Designing a minibinder for a putative glycolipid-binding protein from Sphingobacterium

Target, a putative glycolipid-binding domain-containing protein (possibly one domain of it): MKSVMWKGLYYDSLEYLNSEIRNEARFVEANTIGFCNGQFWYLNYEVVMGIDWVVKSFHIVIELNGERSMITGQNINGVWSINDQEASGFKGFKFIDISLTPFTNTLVINNLFLAGRMEQEVEVIYIDILEREVSAAKQRYIQQSSDRFLFQHLENNFEALILVDEDGFVLDYPGYFKRVGV

Starting minibinder: NEFDISDEDFPEMLEYLKRILEAVKQQDPPDDELVELLEKLVGSKKKSEFIENFPQVISAIQEMLKQ

The predicted pose of the binder on its target:
């Protein structure tokens, strides 16, 4: 079992994540508490993945100013459902991107590393926690060194040089997240 | 599952938690159970006490959110 904690630098937040491998599957559960634009929020998420970091399912609980909502997803052989409704626009997507956490960068980084690639362009299911919206996003990851990956959002000019630990979990996402502890 | 916090990061983490605690207290009605959990963590006297308590507090928060 691996446990990590992040502080949010752009929004005031604190995240605690547990990661575990069981029966050739990866399980992640995390909680984030934070404060944004006069609003207090809680985020709980659970993600189940294969050993290759391809997402099998996720369950997200959002509590924003006392109002609770959920977003769930399931990937059965490349066919996605979101909140128990088929989402044909996500057919063949392998990864999600949960806003307000750097965890989901690890998915693509580690999948790229396991495939022996230096660069990977992907479409991901982007989950905007504060807006509670789900959409497709195009991204690229480029390995710059053993522990540094350039992340690019292909639909705008955003990029960040992300530092990771030996397991591909983020240590520094400049301006956005920093690992707490060692 | 132990973690450590640098001496530089610890005061910043307490500052963030204090702001979060104040935000929770401003809710109408405030979530009294969450206030108590956050007050335990914010009230840590030493970094070692914070590190020891943090996983327990987060686990309690996780349990609350699933109900």
């Amino acid at each position: 079992m691996k446990s990590v904690m992040w502080k949010g630098l752009y929004y005031d937040s604190l995240e605690y994540l547990n990661s575990e491998i069981r029966n050739e599957a990866r399980f992640v559960e995390a909680n984030t508490i934070g404060f944004c634009n006069g609003q207090f929020w809680y985020l709980n998420y659970e993600v189940v993945m294969g050993i290759d970091w391809v997402v099998k399912s996720f369950h997200i609980v959002i509590e924003l100013n006392g109002e609770r909502s959920m977003i769930t997803g399931q990937n059965i052989n490349g066919v996605w459902s979101i909140n128990d409704q088929e989402a044909s626009g996500f057919k063949g997507f392998k990864f999600i991107d949960i806003s307000l956490t750097p965890f989901t960068n690890t998915l693509v980084i580690n999948n790229l590393f396991l495939a022996g690639r230096m660069e990977q362009e992907v479409e991901v299911i982007y989950i905007d926690i504060l807006e509670r919206e789900v959409s497709a996003a195009k991204q690229r990851y480029i390995q710059q060194s053993s522990d540094r990956f350039l992340f690019q959002h292909l639909e705008n000019n955003f990029e960040a040089l992300i530092l990771v630990d030996e397991d591909g979990f983020v240590l520094d996402y400049p301006g956005y997240f920093k690992r707490v502890g060692v | 599952n132990e973690f450590d916090i640098s001496d530089e990061d610890f005061p910043e983490m307490l500052e963030y938690l204090k702001r979060i605690l104040e935000a929770v207290k401003q809710q109408d009605p405030p979530d009294d159970e969450l206030v108590e959990l956050l007050e335990k963590l914010v009230g840590s006297k030493k970094k070692s006490e914070f590190i020891e308590n943090f996983p327990q507090v987060i686990s309690a928060i996780q349990e609350m959110l699933k109900q």

All structures and binding effects described here are computed predictions, and none has been measured.

Q: What does E15P do in helix 1 of the starting binder?

A: Predicted affinity increases greatly, and this design becomes the parent. The starting binder cannot be placed on the target with confidence, whereas this one can. P15 makes no lasting contact with the target, so contacts do not explain the gain. Proline restricts the backbone and may change how helix 1 presents its other residues.

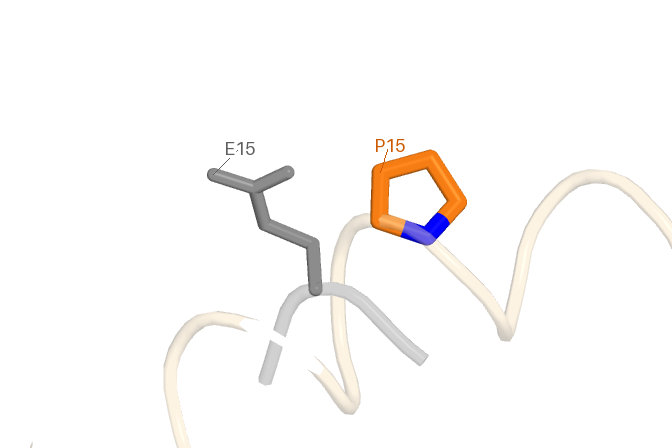
E15P, with no target residue near enough to draw; close-ups show the old side chain in gray, the new in orange and target residues in blue. Each close-up shows one of several predicted models, with close polar atoms joined by dashes; the discussion ignores those that don't recur across predictions.

Q: How does the parent respond to L17M+R19K+F54E+K66A?

A: The result is a much poorer predicted binder, with no reliable placement, and is dropped. In the parent, L17 grazes target L14, R19 and K66 form salt bridges with target D12 and E29, and F54 in helix 3 rests on target M5, L14 and Y16. A charge on that hydrophobic patch is a plausible cause, though no substitution is isolated.

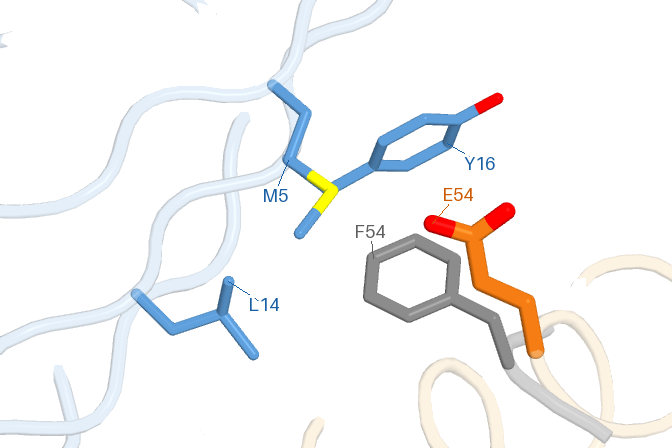
F54E overlaid on the parent's pose, with target M5, L14 and Y16.

Q: What happens with D9L+L17M+D31E?

A: Predicted affinity falls steeply and the binding mode becomes uncertain, so the parent stays. Its D9, in helix 1, touches target V180 and hydrogen-bonds to the backbone of target G181, which a leucine side chain cannot do. L17 and D31 only brush target L14 and Y42. The missing bond may matter, but L17M, shared with the previous design, is also a suspect.

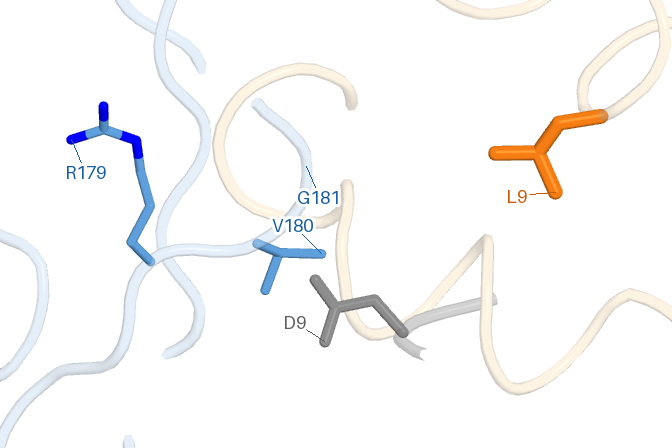
D9L overlaid on the parent's pose, with target R179, V180 and G181.

Q: What is the effect of A23G in helix 1?

A: It makes a far poorer predicted binder and is not kept. The methyl group of A23 lies against target F35 and F40, while glycine retains only a faint contact with F40. Binder K66 also loses its salt bridge to target E29. Either loss could contribute in this parent.

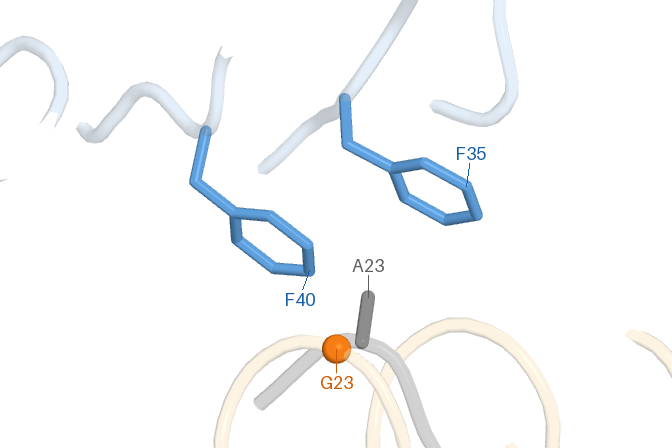
A23G beside target F35 and F40.

Q: How does I5T+A23I+I58L+L65V fare?

A: Predicted affinity decreases sharply, no dependable pose remains, and the design is discarded. In the parent, I5 meets target V180, A23 meets F35 and F40, and I58 meets Y16. L65, late in helix 3, nestles among target Y42, L43, N44, V61 and R68. Valine may be too short there, or isoleucine too bulky at 23, but the effects cannot be separated.

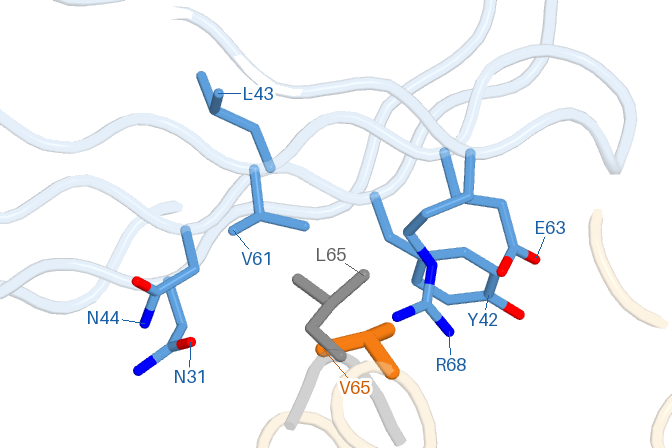
L65V overlaid on the parent's pose, with target residues including Y42, L43, N44, V61 and R68.

Q: What does I58M do in helix 3?

A: This is a much poorer predicted binder, and the parent stands. Methionine keeps isoleucine's contact with target Y16 and adds N31. Binder D31, L34 and P55 gain contacts too, but I20 loses target I33, A23 loses F40, and the salt bridge from K66 to target E29 breaks. The longer side chain may shift the binder at the expense of helix 1.

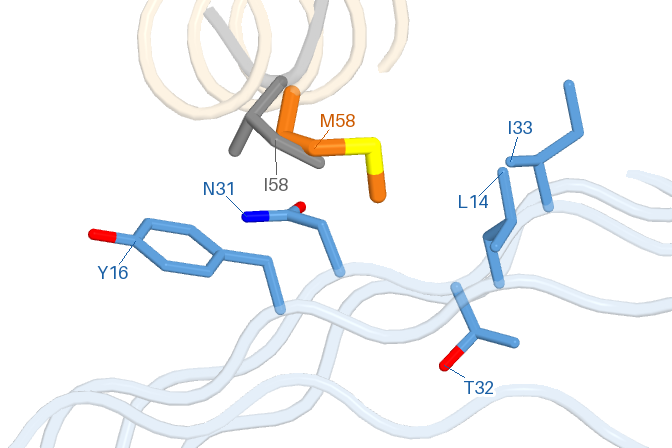
I58M with target L14, Y16, N31, T32 and I33.

Q: What comes of D9E+A23G+Q62K?

A: Predicted affinity increases, and all three substitutions pass into the new parent. In helix 3, Q62 hydrogen-bonds to target E29 and touches N31; K62 instead forms a salt bridge with E29, while binder K66 loses its own. E9 keeps the bond to target G181 but leaves V180, and G23 only skims target F35 and F40. Near the binder's N-terminus, F3 gains target V180 and G181, and D4 gains a backbone hydrogen bond with V182. Since A23G alone is harmful, its companions presumably compensate, though neither can be credited individually.

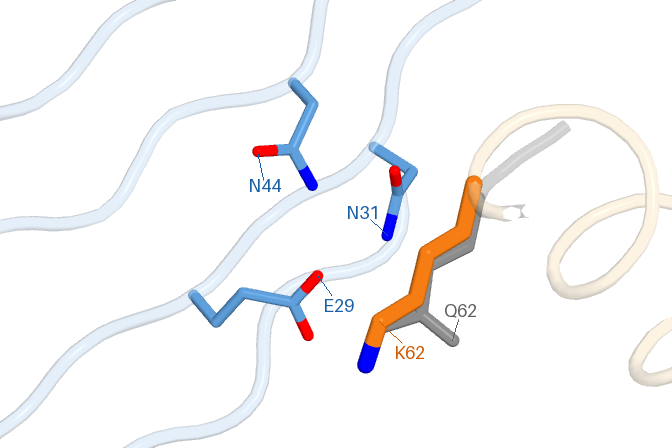
Q62K with target E29, N31 and N44.

Q: How does P55I in helix 3 compare with this parent?

A: It is a poorer predicted binder and is set aside. P55 has no persistent target contact, whereas isoleucine reaches target Y16. Binder L17 and I20 gain target L14 and F35, but F50 loses target M5. Replacing proline may reposition helix 3, although the contacts do not clearly explain the decline.

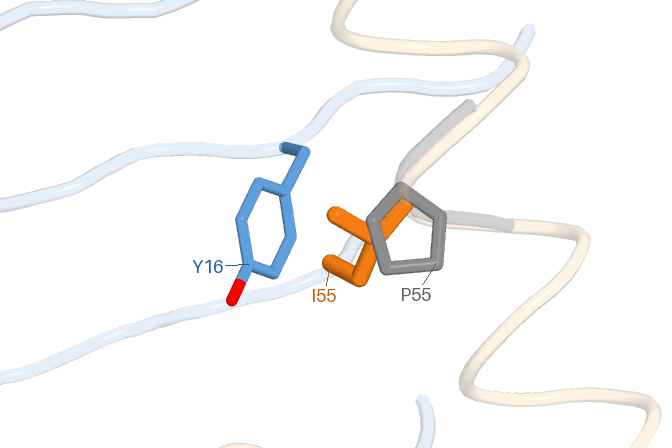
P55I beside target Y16.

Q: What about F3I, in the N-terminal loop?

A: Predicted affinity decreases greatly, leaving the parent in place. F3 spans target M5, Y16, V180 and G181. The smaller isoleucine keeps M5 and Y16 but trades the others for S3 and V4, while binder F54 gains target L14. This parent may depend on the ring's reach to the target's C-terminal loop.

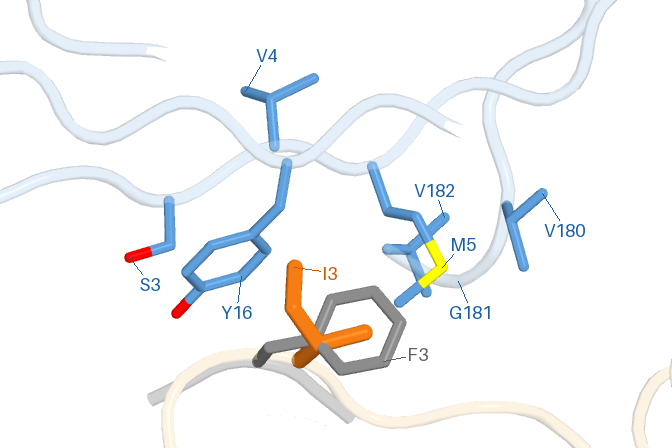
F3I with target S3, V4, M5, Y16, V180, G181 and V182.

Q: What follows from E2Y+V24G+K62I+M64Q?

A: A far poorer predicted binder results, too uncertain to place, and it is not carried forward. In the parent, E2 grazes target V182, V24 leans on F40, K62 pairs with E29, and M64 lies against Y42 while its backbone bonds to R68. Isoleucine cannot form the salt bridge, and glycine and glutamine offer less hydrophobic surface, so several losses may add up.

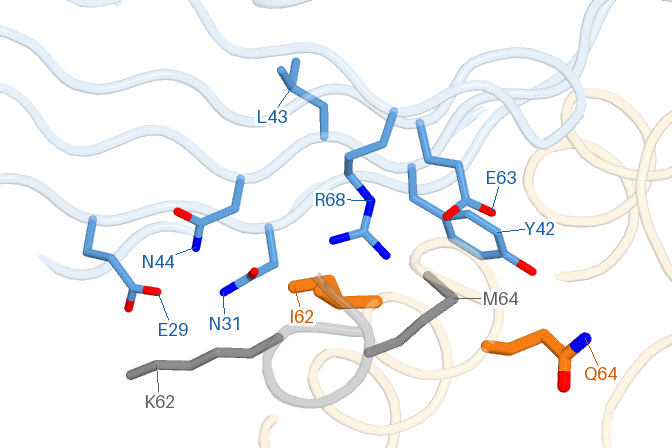
K62I and M64Q overlaid on the parent's pose, with target residues including E29, Y42 and R68.

Q: How does N1S+L34K+F54Q+M64R turn out?

A: Predicted affinity drops a long way, the pose is unresolved, and the parent is retained. Its N1 makes a backbone hydrogen bond with target M1. L34 in helix 2 and M64 both touch target Y42, and F54 covers target M5 and Y16. Making these hydrophobic side chains polar or charged probably spoils the fit, and R64 might also repel target R68.

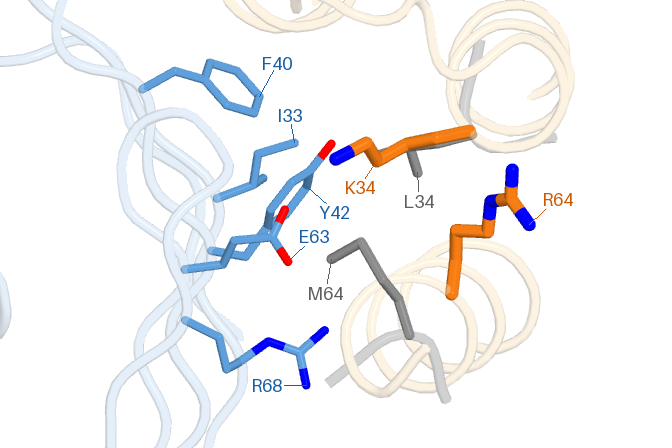
M64R and L34K overlaid on the parent's pose, with target I33, F40, Y42, E63 and R68.

Q: What does F3I+V24A+P55I+I58M do?

A: The combination is a better predicted binder and becomes the parent. I3 again trades target V180 and G181 for S3 and V4, and A24 keeps valine's contact with F40. I55 gains target Y16, and M58 adds L14 and E15 to Y16 and N31. Binder Y16 and I20 gain target G8 and L14, and Q27 bonds to N65, while D4's bond to V182 and M13's contact with V180 disappear.

F3I, P55I and I58M each lower predicted affinity alone, the last in an earlier parent. Together they may cover the area around target Y16 better, or the smaller A24 may let the binder settle differently.

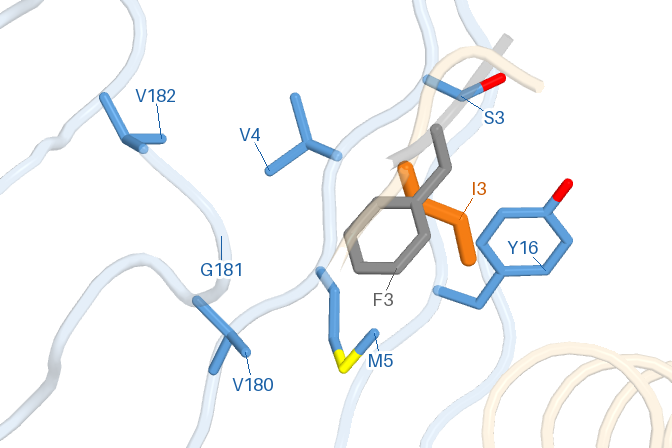
F3I with target S3, V4, M5, Y16, V180, G181 and V182.

Q: What is the effect of A24G in helix 1?

A: Predicted affinity is essentially unchanged, and the parent keeps alanine. Its contact with target F40 fades with glycine. Binder Y16 loses target G8 and Q27 loses its bond to N65, while L17 gains target L14. The methyl group at 24 appears dispensable here.

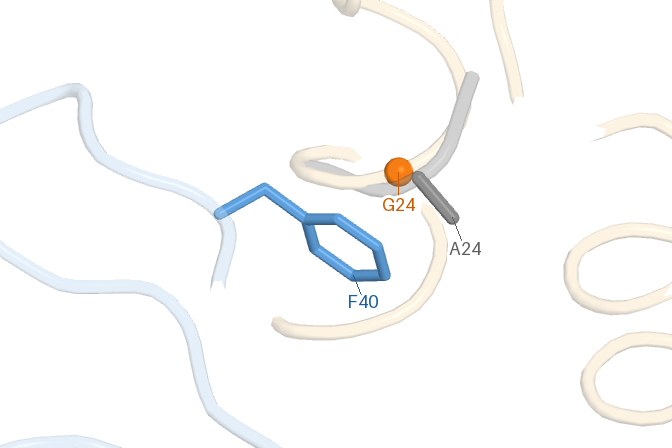
A24G beside target F40.

Q: How does E2A+I55L+I61V fare?

A: It is about as good a predicted binder as the parent, which stays. Neither residue at 2 engages the target steadily, and L55 meets target Y16 as isoleucine does. In helix 3, V61 keeps target N31 and Y42 but loses I33, and binder Y16 loses target G8. These changes are probably tolerated because 55 and 61 remain hydrophobic.

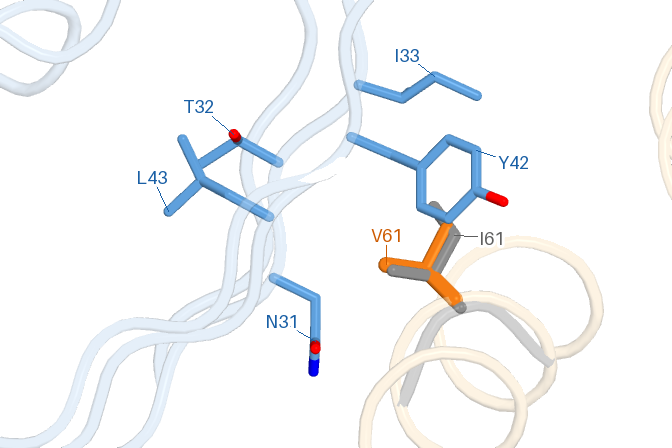
I61V with target N31, T32, I33, Y42 and L43.

Q: What happens with E9D+F50I+I55N+M58V?

A: Predicted affinity decreases steeply, and none of these is kept. D9 still bonds to target G181 but loses V180. I50 loses target M5, N55 hardly reaches Y16, and V58 retains only N31, giving up L14, E15 and Y16. Binder Y16 also loses its hydrogen bond to target G8. Despite gains such as a salt bridge from binder E12 to target K7, thinner hydrophobic cover from helix 3 is a likely cause.

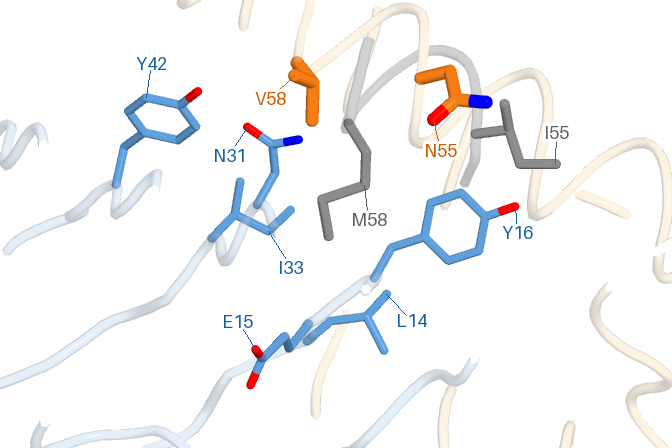
M58V and I55N with target residues including L14, E15, Y16 and N31.

Q: What does S6N+L65W+Q67E do?

A: The design is a much poorer predicted binder and is dropped. N6 loses serine's slight touch on target G181, and E67 grazes target R68 as glutamine does. W65 keeps target Y42 and R68, adding a backbone bond to R68, but loses L43, N44 and V61. Binder Q27's bond to target N65 also goes. Tryptophan may be too large for leucine's niche, though it is not tested alone.

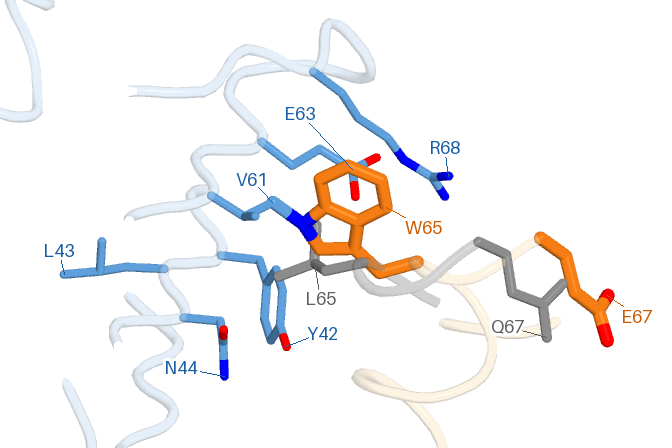
L65W and Q67E with target Y42, L43, N44, V61, E63 and R68.

Q: How does the parent respond to D4G+F50L+F54H?

A: Predicted affinity falls greatly, with no trustworthy pose, so the parent holds. Its D4 lightly touches target M5, V180 and G181, F50 rests on M5, and F54 on M5, L14 and Y16. Histidine is aromatic but more polar than phenylalanine, and may suit this patch poorly. The smaller L50 or a more flexible loop could contribute too.

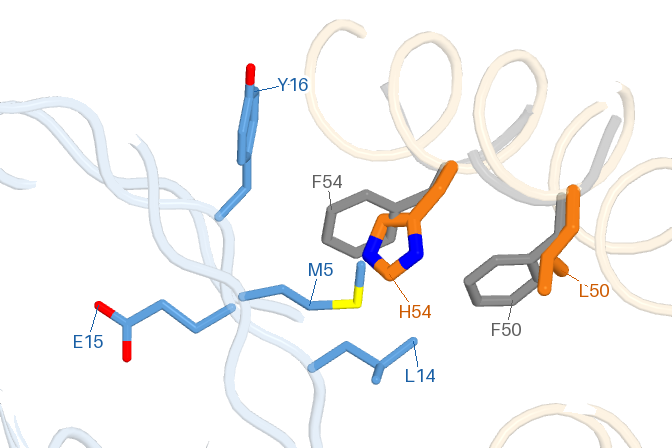
F54H and F50L overlaid on the parent's pose, with target M5, L14, E15 and Y16.

Q: What comes of I5L+E9G+M13Y+R19E?

A: It is a far poorer predicted binder whose position cannot be settled, and it is not adopted. In the parent, I5 and E9 touch target V180, E9 bonds to G181, M13 meets L14, and R19 forms a salt bridge with D12. Glycine removes the bonding side chain, and E19 would put like charges together. Either could be responsible, as could the bulkier Y13.

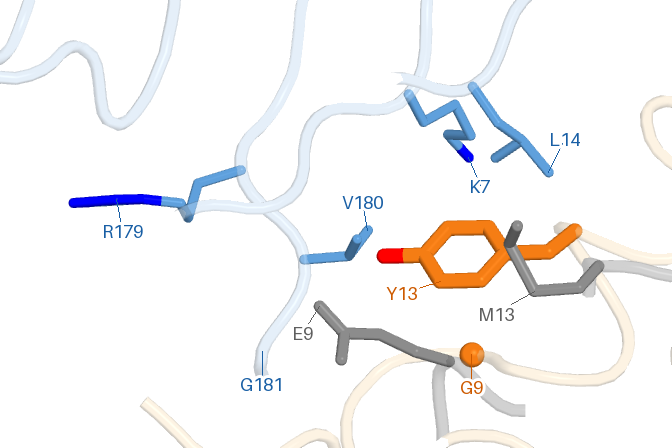
M13Y and E9G with target K7, L14, R179, V180 and G181.

Q: Which design is best overall?

A: The one carrying F3I+D9E+E15P+A23G+V24A+P55I+I58M+Q62K, a far better predicted binder than the start, with a confidently modelled interface.

Its sequence: NEIDISDEEFPEMLPYLKRILEGAKQQDPPDDELVELLEKLVGSKKKSEFIENFIQVMSAIKEMLKQ

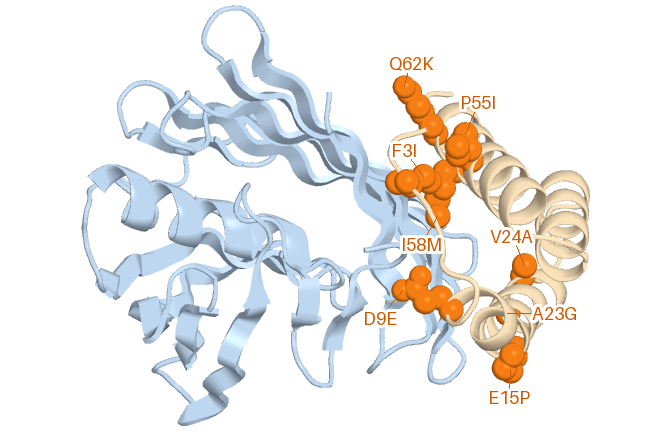
The final complex, with the target pale blue, the binder pale orange and side chains that differ from the start as orange spheres.

Q: What does this target want from a binder?

A: The predictions favor hydrophobic cover over the target's strands. Binder I3, F50, F54, I55 and M58 cover target M5, L14 and Y16, while M13 and I20 also meet L14. Binder L34, L38, I61 and M64 cover target I33, F40 and Y42, and leucine at 65 fits beside target Y42, L43 and V61.

Around these, they favor an acidic residue at 9 bonding to target G181, tyrosine at 16 bonding to the backbone of target G8 and S13, arginine at 19 for target D12, and lysine at 62 for target E29. Proline at 15 brings a large predicted gain without steady contact. Position 24 can be alanine or glycine, and leucine at 55 with valine at 61 is tolerated.

The predictions disfavor polar or charged residues at 34, 54 and 64, valine or tryptophan at 65, and removing the salt bridges, although all this evidence comes from combined substitutions. G23, I3, I55 and M58 help or are tolerated only in combination, so the predictions favor keeping them with their partners over adding them singly.